Substitutions in a minibinder against a transporter associated domain

The target is a transporter associated domain-containing protein from Gammaproteobacteria.

Target sequence, possibly one domain of the protein: EVEPIRQLSRHTYAVSALTDIEKFNAFFATEFTDEEVDTFGGLVMQAFGHLPQRGEQIEFEQMDVKVTSADNRRLIQLRVTVSDEQLERMESRLVEAEEE

Starting minibinder: SQAEMDRAFLQTPAGKILQALLAENGGNLEAVEEILLNMYDAEKEPPTADDIVQMIRIVDRLKQ

Folding the sequences together gives this model.
């Protein structure tokens, strides 16, 4: 019932920190991998180099990622903003998948 | 139709909040969108998260 990736506007998405990297990649047409973390929140935390607080923002692989919810132990919710170029990749990947 | 659903939503309490925001910001769609995104992040109800998303989508349609 709770959707891990929810579109808020054309370029902006609410993303659960617990979203599997594979699911994130399929949705956003990215190719992130990591040997130690399984979630997008884990990747984001590695990029910050520390546990960020609500309101902190970082550019992660050409996407803007803002921490919208966190507690003192973990990230909970993120806001991801994508460029027009990213949207085009997402649309192209979807069309190719449906043609097969 | 989507236009009929939007008009109905605008008559709800959440829809009236959206209209007040638009009026307060001189119809600046980008300013209103940023306010709505911050409201969504704050997780305070009312309006509900679903209502805020519907407000954002209405603003987004107005940009087009």
């Amino acid at each position: 019932e709770v959707e891990p990736i929810r579109q808020l506007s054309r370029h902006t998405y609410a993303v659960s920190a617990l979203t599997d990297i594979e699911k994130f990649n399929a949705f956003f047409a990215t190719e992130f991998t990591d040997e130690e973390v399984d979630t997008f929140g884990g990747l984001v935390m590695q990029a910050f180099g520390h546990l960020p607080q609500r309101g902190e923002q970082i550019e992660f692989e050409q996407m803007d990622v803002k921490v919208t919810s966190a507690d003192n132990r973990r990230l909970i919710q993120l806001r991801v903003t994508v460029s027009d170029e990213q949207l085009e990749r997402m649309e192209s990947r979807l069309v190719e998948a449906e043609e097969e | 139709s989507q236009a009929e659903m939007d008009r109905a939503f605008l008559q709800t309490p959440a829809g009236k909040i959206l209209q007040a925001l638009l009026a307060e910001n001189g119809g600046n769609l980008e300013a209103v969108e940023e306010i709505l995104l911050n409201m969504y992040d704050a997780e305070k109800e009312p309006p509900t998260a679903d209502d805020i998303v519907q407000m954002i989508r209405i603003v987004d349609r107005l940009k087009q």

All structures and effects on binding described here are computed predictions, untested by experiment.

What does N38D+Y40W+D41E do to the starting design, our first baseline? In binder helix 3, Asn38 grazes the target's Lys66 and Arg79, Tyr40 rests on its Leu8 and Ala14, and Asp41 forms salt bridges with Lys66 and Arg79 while touching Thr68. The variant scores about level with the baseline and is not kept. Asp38 pairs with target Lys66 and Arg79, Trp40 also reaches Arg6, and Glu41 gives up Lys66. Gains and losses may cancel.

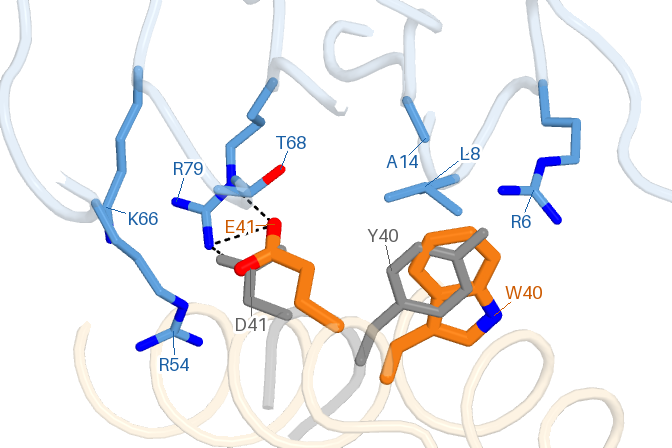
D41E and Y40W, with old side chains gray, new ones orange, and target residues including Leu8, Thr68 and Arg79 blue. Dashes in these pictures mark polar contacts in a single prediction; the discussion ignores those that don't recur across predictions.

What about D41E alone, lengthening the acid that meets target Lys66, Thr68 and Arg79? This design is far superior by the score and becomes the baseline. Glu41 holds Thr68 and Arg79 but releases Lys66. Target Arg79 also gains a salt bridge to binder Glu34 and loses a hydrogen bond to the backbone of binder Leu37. The extra reach may settle the arginine between the acids, a benefit that N38D, Y40W or both apparently offset before.

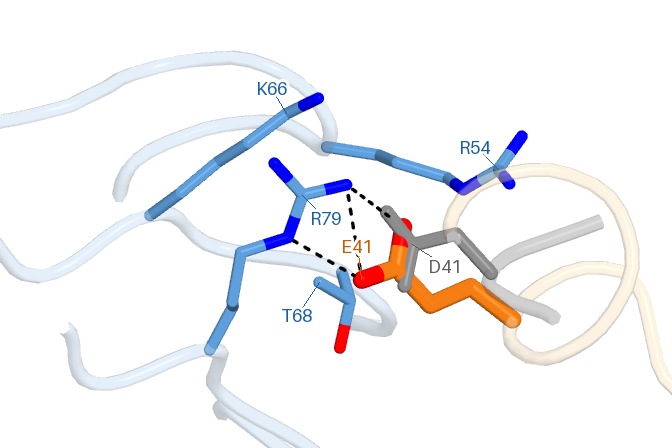
D41E beside target Arg54, Lys66, Thr68 and Arg79.

Does P47A matter, given that this helix 4 proline has no lasting contact with the target? It is predicted to be helpful and is carried forward. Alanine makes no steady contact either, and binder Ile56 leaves target Ser9. The contacts don't explain the gain, though alanine may suit the local backbone better.

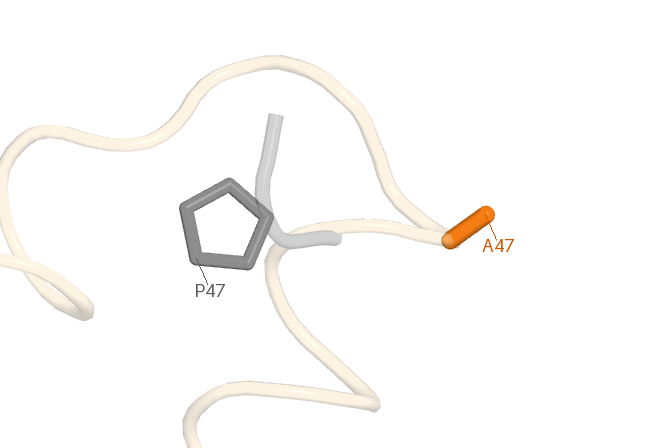
P47A, with the old binder overlaid on the new pose and no target residue nearby.

How does E45D fare, shortening a binder loop acid that lies off the interface? It is predicted to be harmless but brings no gain, so the baseline stands. Asp45 keeps the charge and likewise stays clear of the target.

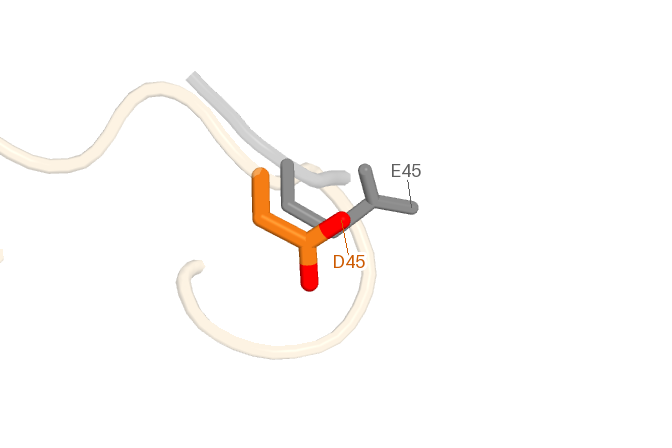
E45D, with no target residue close enough to draw.

What happens with Y40F+E41Y+A42V? Binder Tyr40 lies against target Leu8, Glu41 engages Thr68 and Arg79, and Ala42 just brushes Arg54. The combination scores far below the baseline and is dropped. The binder can no longer be placed reliably on the target. Losing the acid facing Arg79 is a plausible cause, but this round cannot separate the substitutions.

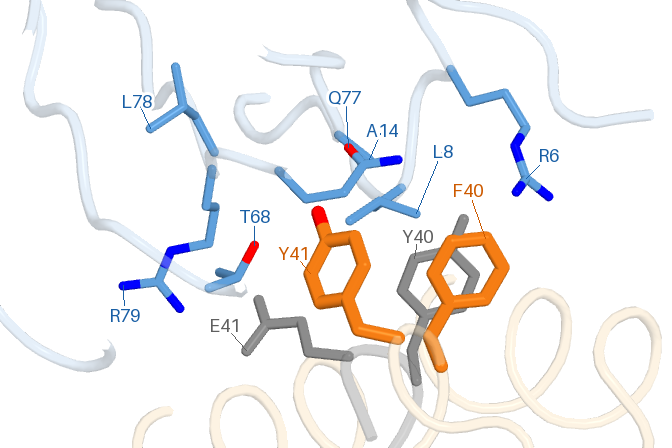
E41Y and Y40F among target residues including Leu8, Ala14, Thr68 and Arg79.

And L37F+Y40M+E41R? On the target, the binder's Leu37 touches Leu8 and Arg79, its Tyr40 touches Leu8, and its Glu41 meets Thr68 and Arg79. This variant is expected to be a much weaker binder and is set aside. No dependable binding arrangement emerges. Arg41 could repel target Arg79, although the other changes may contribute.

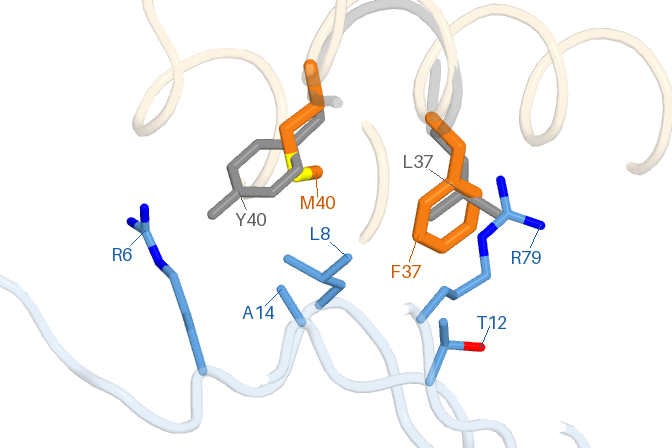
L37F and Y40M overlaid on the earlier pose, near target Leu8, Thr12, Ala14 and Arg79.

What comes of N28D, which adds a charge at a binder loop position with no regular target partner? It scores about the same as the baseline and is not adopted. Asp28 finds no partner either, so the charge is probably too remote to matter.

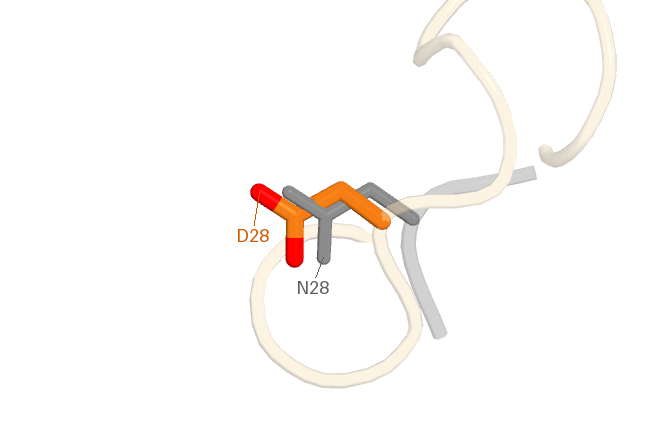
N28D, shown without any target residue in range.

How does the interface respond to E34W, replacing a binder glutamate that now pairs with target Lys66 and Arg79? The substitution is predicted to be very harmful and is discarded. The binder's placement becomes uncertain, probably because a bulky, neutral ring cannot stand in for an acid between these positive charges.

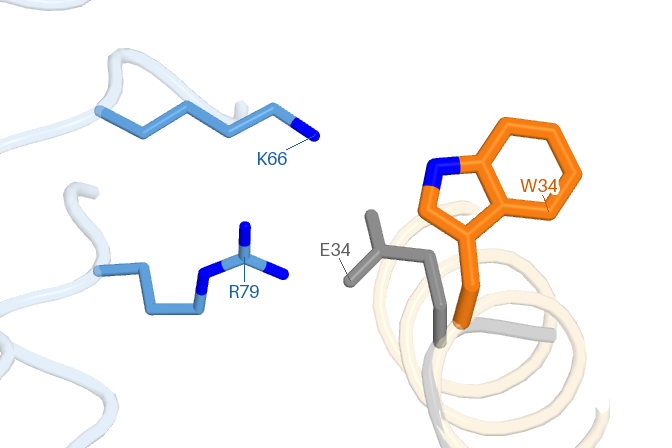
E34W next to target Lys66 and Arg79.

What does I17T+L36V+E45D do? These binder residues sit in helix 2, helix 3 and a loop, none in steady contact with the target. The variant scores above the baseline and replaces it. The new side chains also stay off the target, but target Leu8 now meets binder Ile56 in place of Leu37. The helices may have adjusted subtly. E45D was neutral alone, which hints at the other substitutions without singling out either.

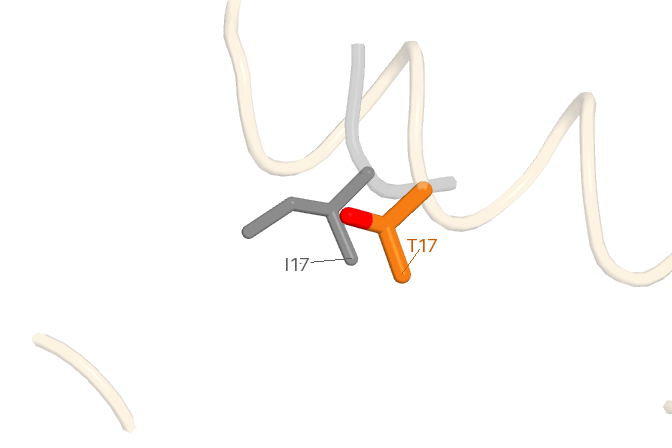
I17T, with no target residue near enough to show.

What follows from D50W+I56L+D60Y in binder helix 4? Asp50 forms a salt bridge with target Arg6, Ile56 leans on Leu8, and Asp60 touches Ser9 while hydrogen bonding to the backbone of Arg10. The result is far inferior by the score, and the baseline stays. No trustworthy complex is predicted. Trading the acids for large rings may remove polar anchors, but the blame cannot be divided.

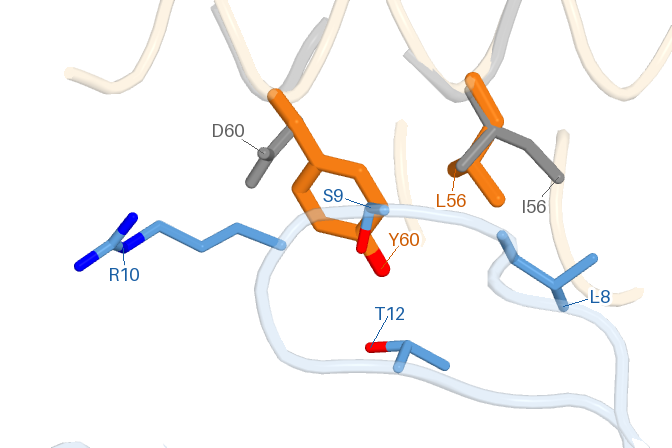
D60Y and I56L overlaid on the earlier pose, with target Leu8, Ser9, Arg10 and Thr12.

What about D60N, which keeps the shape but removes the charge of the binder residue at target Ser9 and Arg10? It scores far below the baseline and is left behind. Asn60 still touches Ser9 but loses the backbone hydrogen bond, and binder Glu34 parts from target Lys66. A carboxylate is likely the better hydrogen bond acceptor here.

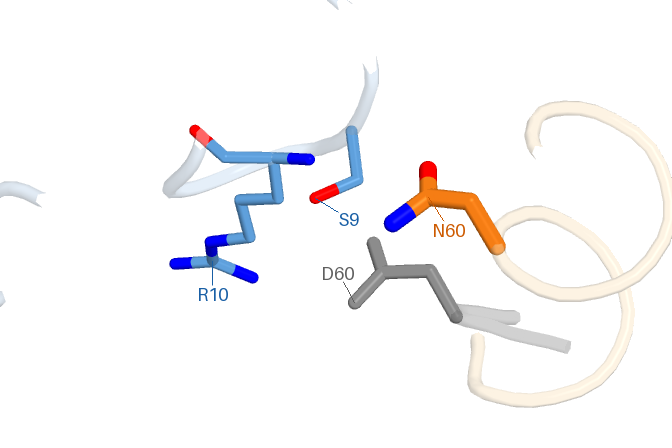
D60N beside target Ser9 and Arg10.

And D60E, keeping the charge at target Ser9 and Arg10 while adding length? This too is expected to be a much weaker binder, so Asp60 stays. Glu60 retains the Ser9 contact and the backbone hydrogen bond, and even lies against Arg10. The contacts don't account for the drop, but aspartate's short reach may matter as well as its charge.

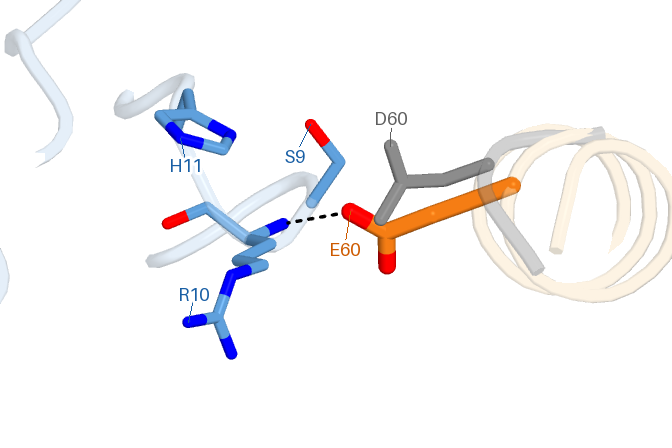
D60E with target Ser9, Arg10 and His11.

How does L37D+V53Q+D60Y compare? Binder Leu37 rests on target Arg79, Val53 skims Arg6 and Leu8, and Asp60 holds Ser9 and Arg10. The set is predicted to be very harmful and is rejected. Its position on the target is unresolved. Losing Asp60 could be enough, judging by the preceding rounds, though it is not isolated here.

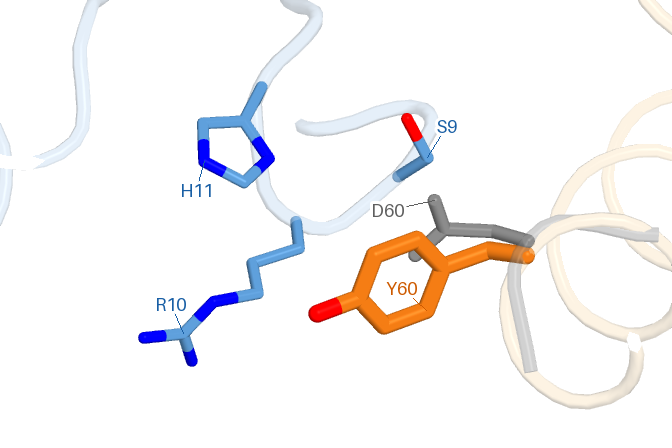
D60Y overlaid on the earlier pose, near target Ser9, Arg10 and His11.

What is the effect of R57Y? Binder Arg57 sits near the like charge of target Arg6 and hydrogen bonds to the backbone of Gln7 and Leu8. Tyrosine is far inferior by the score, so arginine remains. Tyr57 only grazes those residues, while binder Leu37 gains target Leu8 and Thr12, and binder Asn38 bonds to target Lys66. The lost backbone bonds seem to outweigh both these additions and any relief from repulsion.

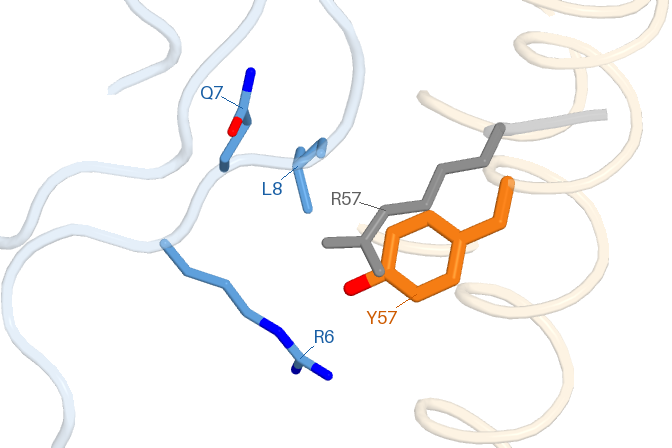
R57Y alongside target Arg6, Gln7 and Leu8.

Does N38Y change anything, when the binder's asparagine only brushes target Lys66 and Arg79? It scores below the baseline and is not kept. Tyr38 makes just glancing contact with target Arg54 and Arg79, so it appears to add bulk without a useful interaction.

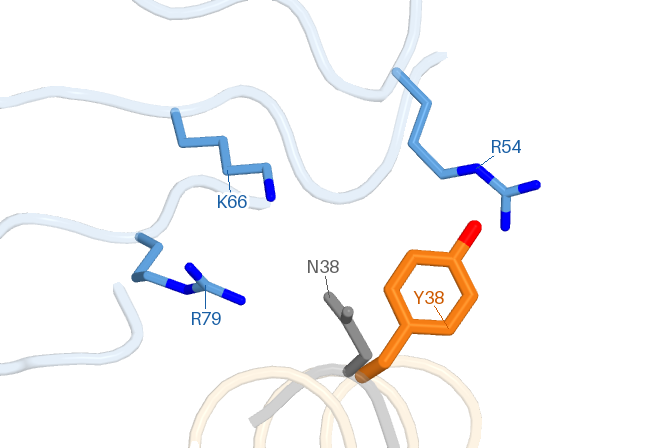
N38Y near target Arg54, Lys66 and Arg79.

Where does E34R+Y40F+V53P lead? Binder Glu34 pairs with target Lys66 and Arg79, Tyr40 covers Leu8, and Val53 lightly touches Arg6 and Leu8. The variant is expected to be a far weaker binder, leaving the baseline in place. Its docking is unreliable. Charge reversal and a proline inside helix 4 are both reasonable suspects, while the role of Y40F is unknown.

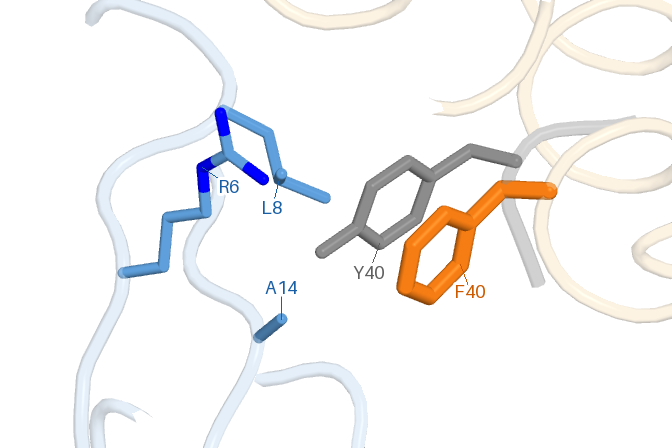
Y40F overlaid on the earlier pose, with target Arg6, Leu8 and Ala14.

What of E34Q+L37F+V53E? It alters the binder's acid at target Lys66 and Arg79, its leucine on Arg79, and its valine near Arg6 and Leu8. The design scores far below the baseline and is dropped. Gln34 hardly reaches Arg79, although Phe37 spreads over target Leu8, Thr12 and Arg79. Glu53 pairs with target Arg6, but binder Asp50 loses that pairing. The new contacts probably cannot repay the missing salt bridges.

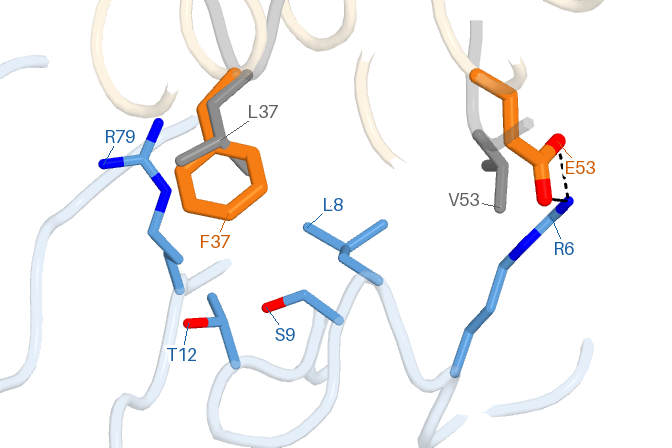
L37F and V53E with target Arg6, Leu8, Ser9, Thr12 and Arg79.

What does L37D do alone, putting an acid where the binder's leucine lies against target Arg79? It is predicted to be very harmful, and leucine is retained. Asp37 does form salt bridges with target Arg54 and Arg79, but the binder shifts. Its Glu34 loses Lys66 and Arg79, and its Tyr40 moves from Leu8 to Gln77. The new acid seems to draw the helix out of a better arrangement.

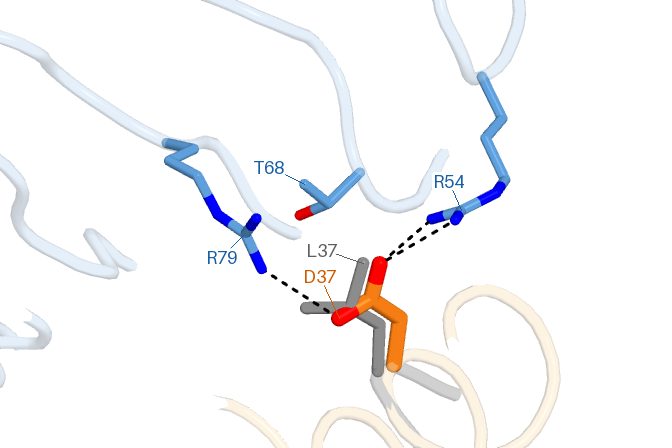
L37D, with the old binder overlaid on the new pose, near target Arg54, Thr68 and Arg79.

How does Y40Q fare, exchanging the binder's ring on target Leu8 for a flexible amide? It is far inferior by the score and is not adopted. The model finds no convincing placement, plausibly because glutamine offers the leucine too little nonpolar surface.

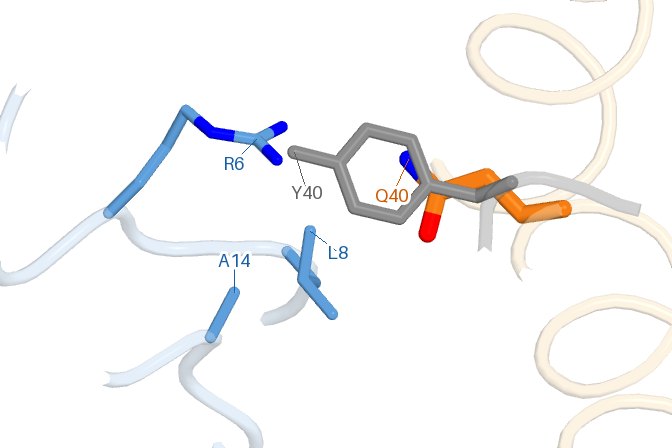
Y40Q beside target Arg6, Leu8 and Ala14.

The best design overall carries I17T+L36V+D41E+E45D+P47A. It scores far above the start, and its interface is predicted with confidence.

Final sequence: SQAEMDRAFLQTPAGKTLQALLAENGGNLEAVEEIVLNMYEAEKDPATADDIVQMIRIVDRLKQ

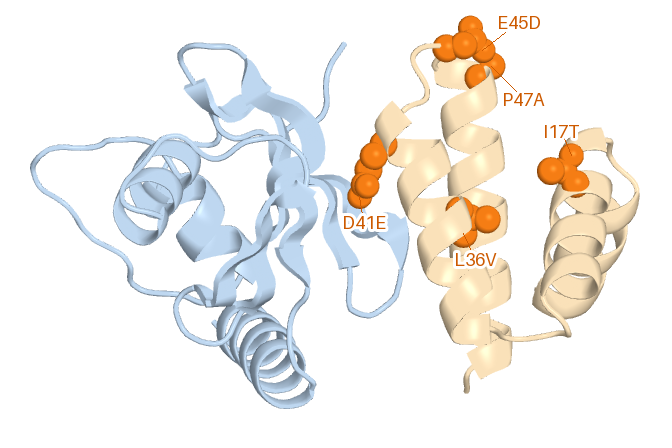
The final complex, with the target pale blue, the binder pale orange, and side chains that differ from the start as orange spheres.

The predictions favor a binder that meets this target's positively charged strands with precisely placed acids. On helix 3, that means Glu34 facing target Lys66 and Arg79, and glutamate in preference to aspartate at position 41, facing Thr68 and Arg79. On helix 4, Asp50 pairs with target Arg6, though it is never varied alone. Binder position 60 favors aspartate against the backbone of target Arg10, with neither asparagine nor glutamate an adequate replacement.

Alongside the acids, the models favor nonpolar contact from binder Leu37 on target Arg79 and from binder Tyr40 on target Leu8, which binder Ile56 also touches. They favor keeping binder Arg57, apparently for its hydrogen bonds to the target's backbone. Small substitutions away from the interface can help as well. The changes to avoid, by these predictions, are neutralizing or reversing the interface acids, making binder position 37 or 40 small and polar, and introducing bulky rings at positions 34, 38 or 57.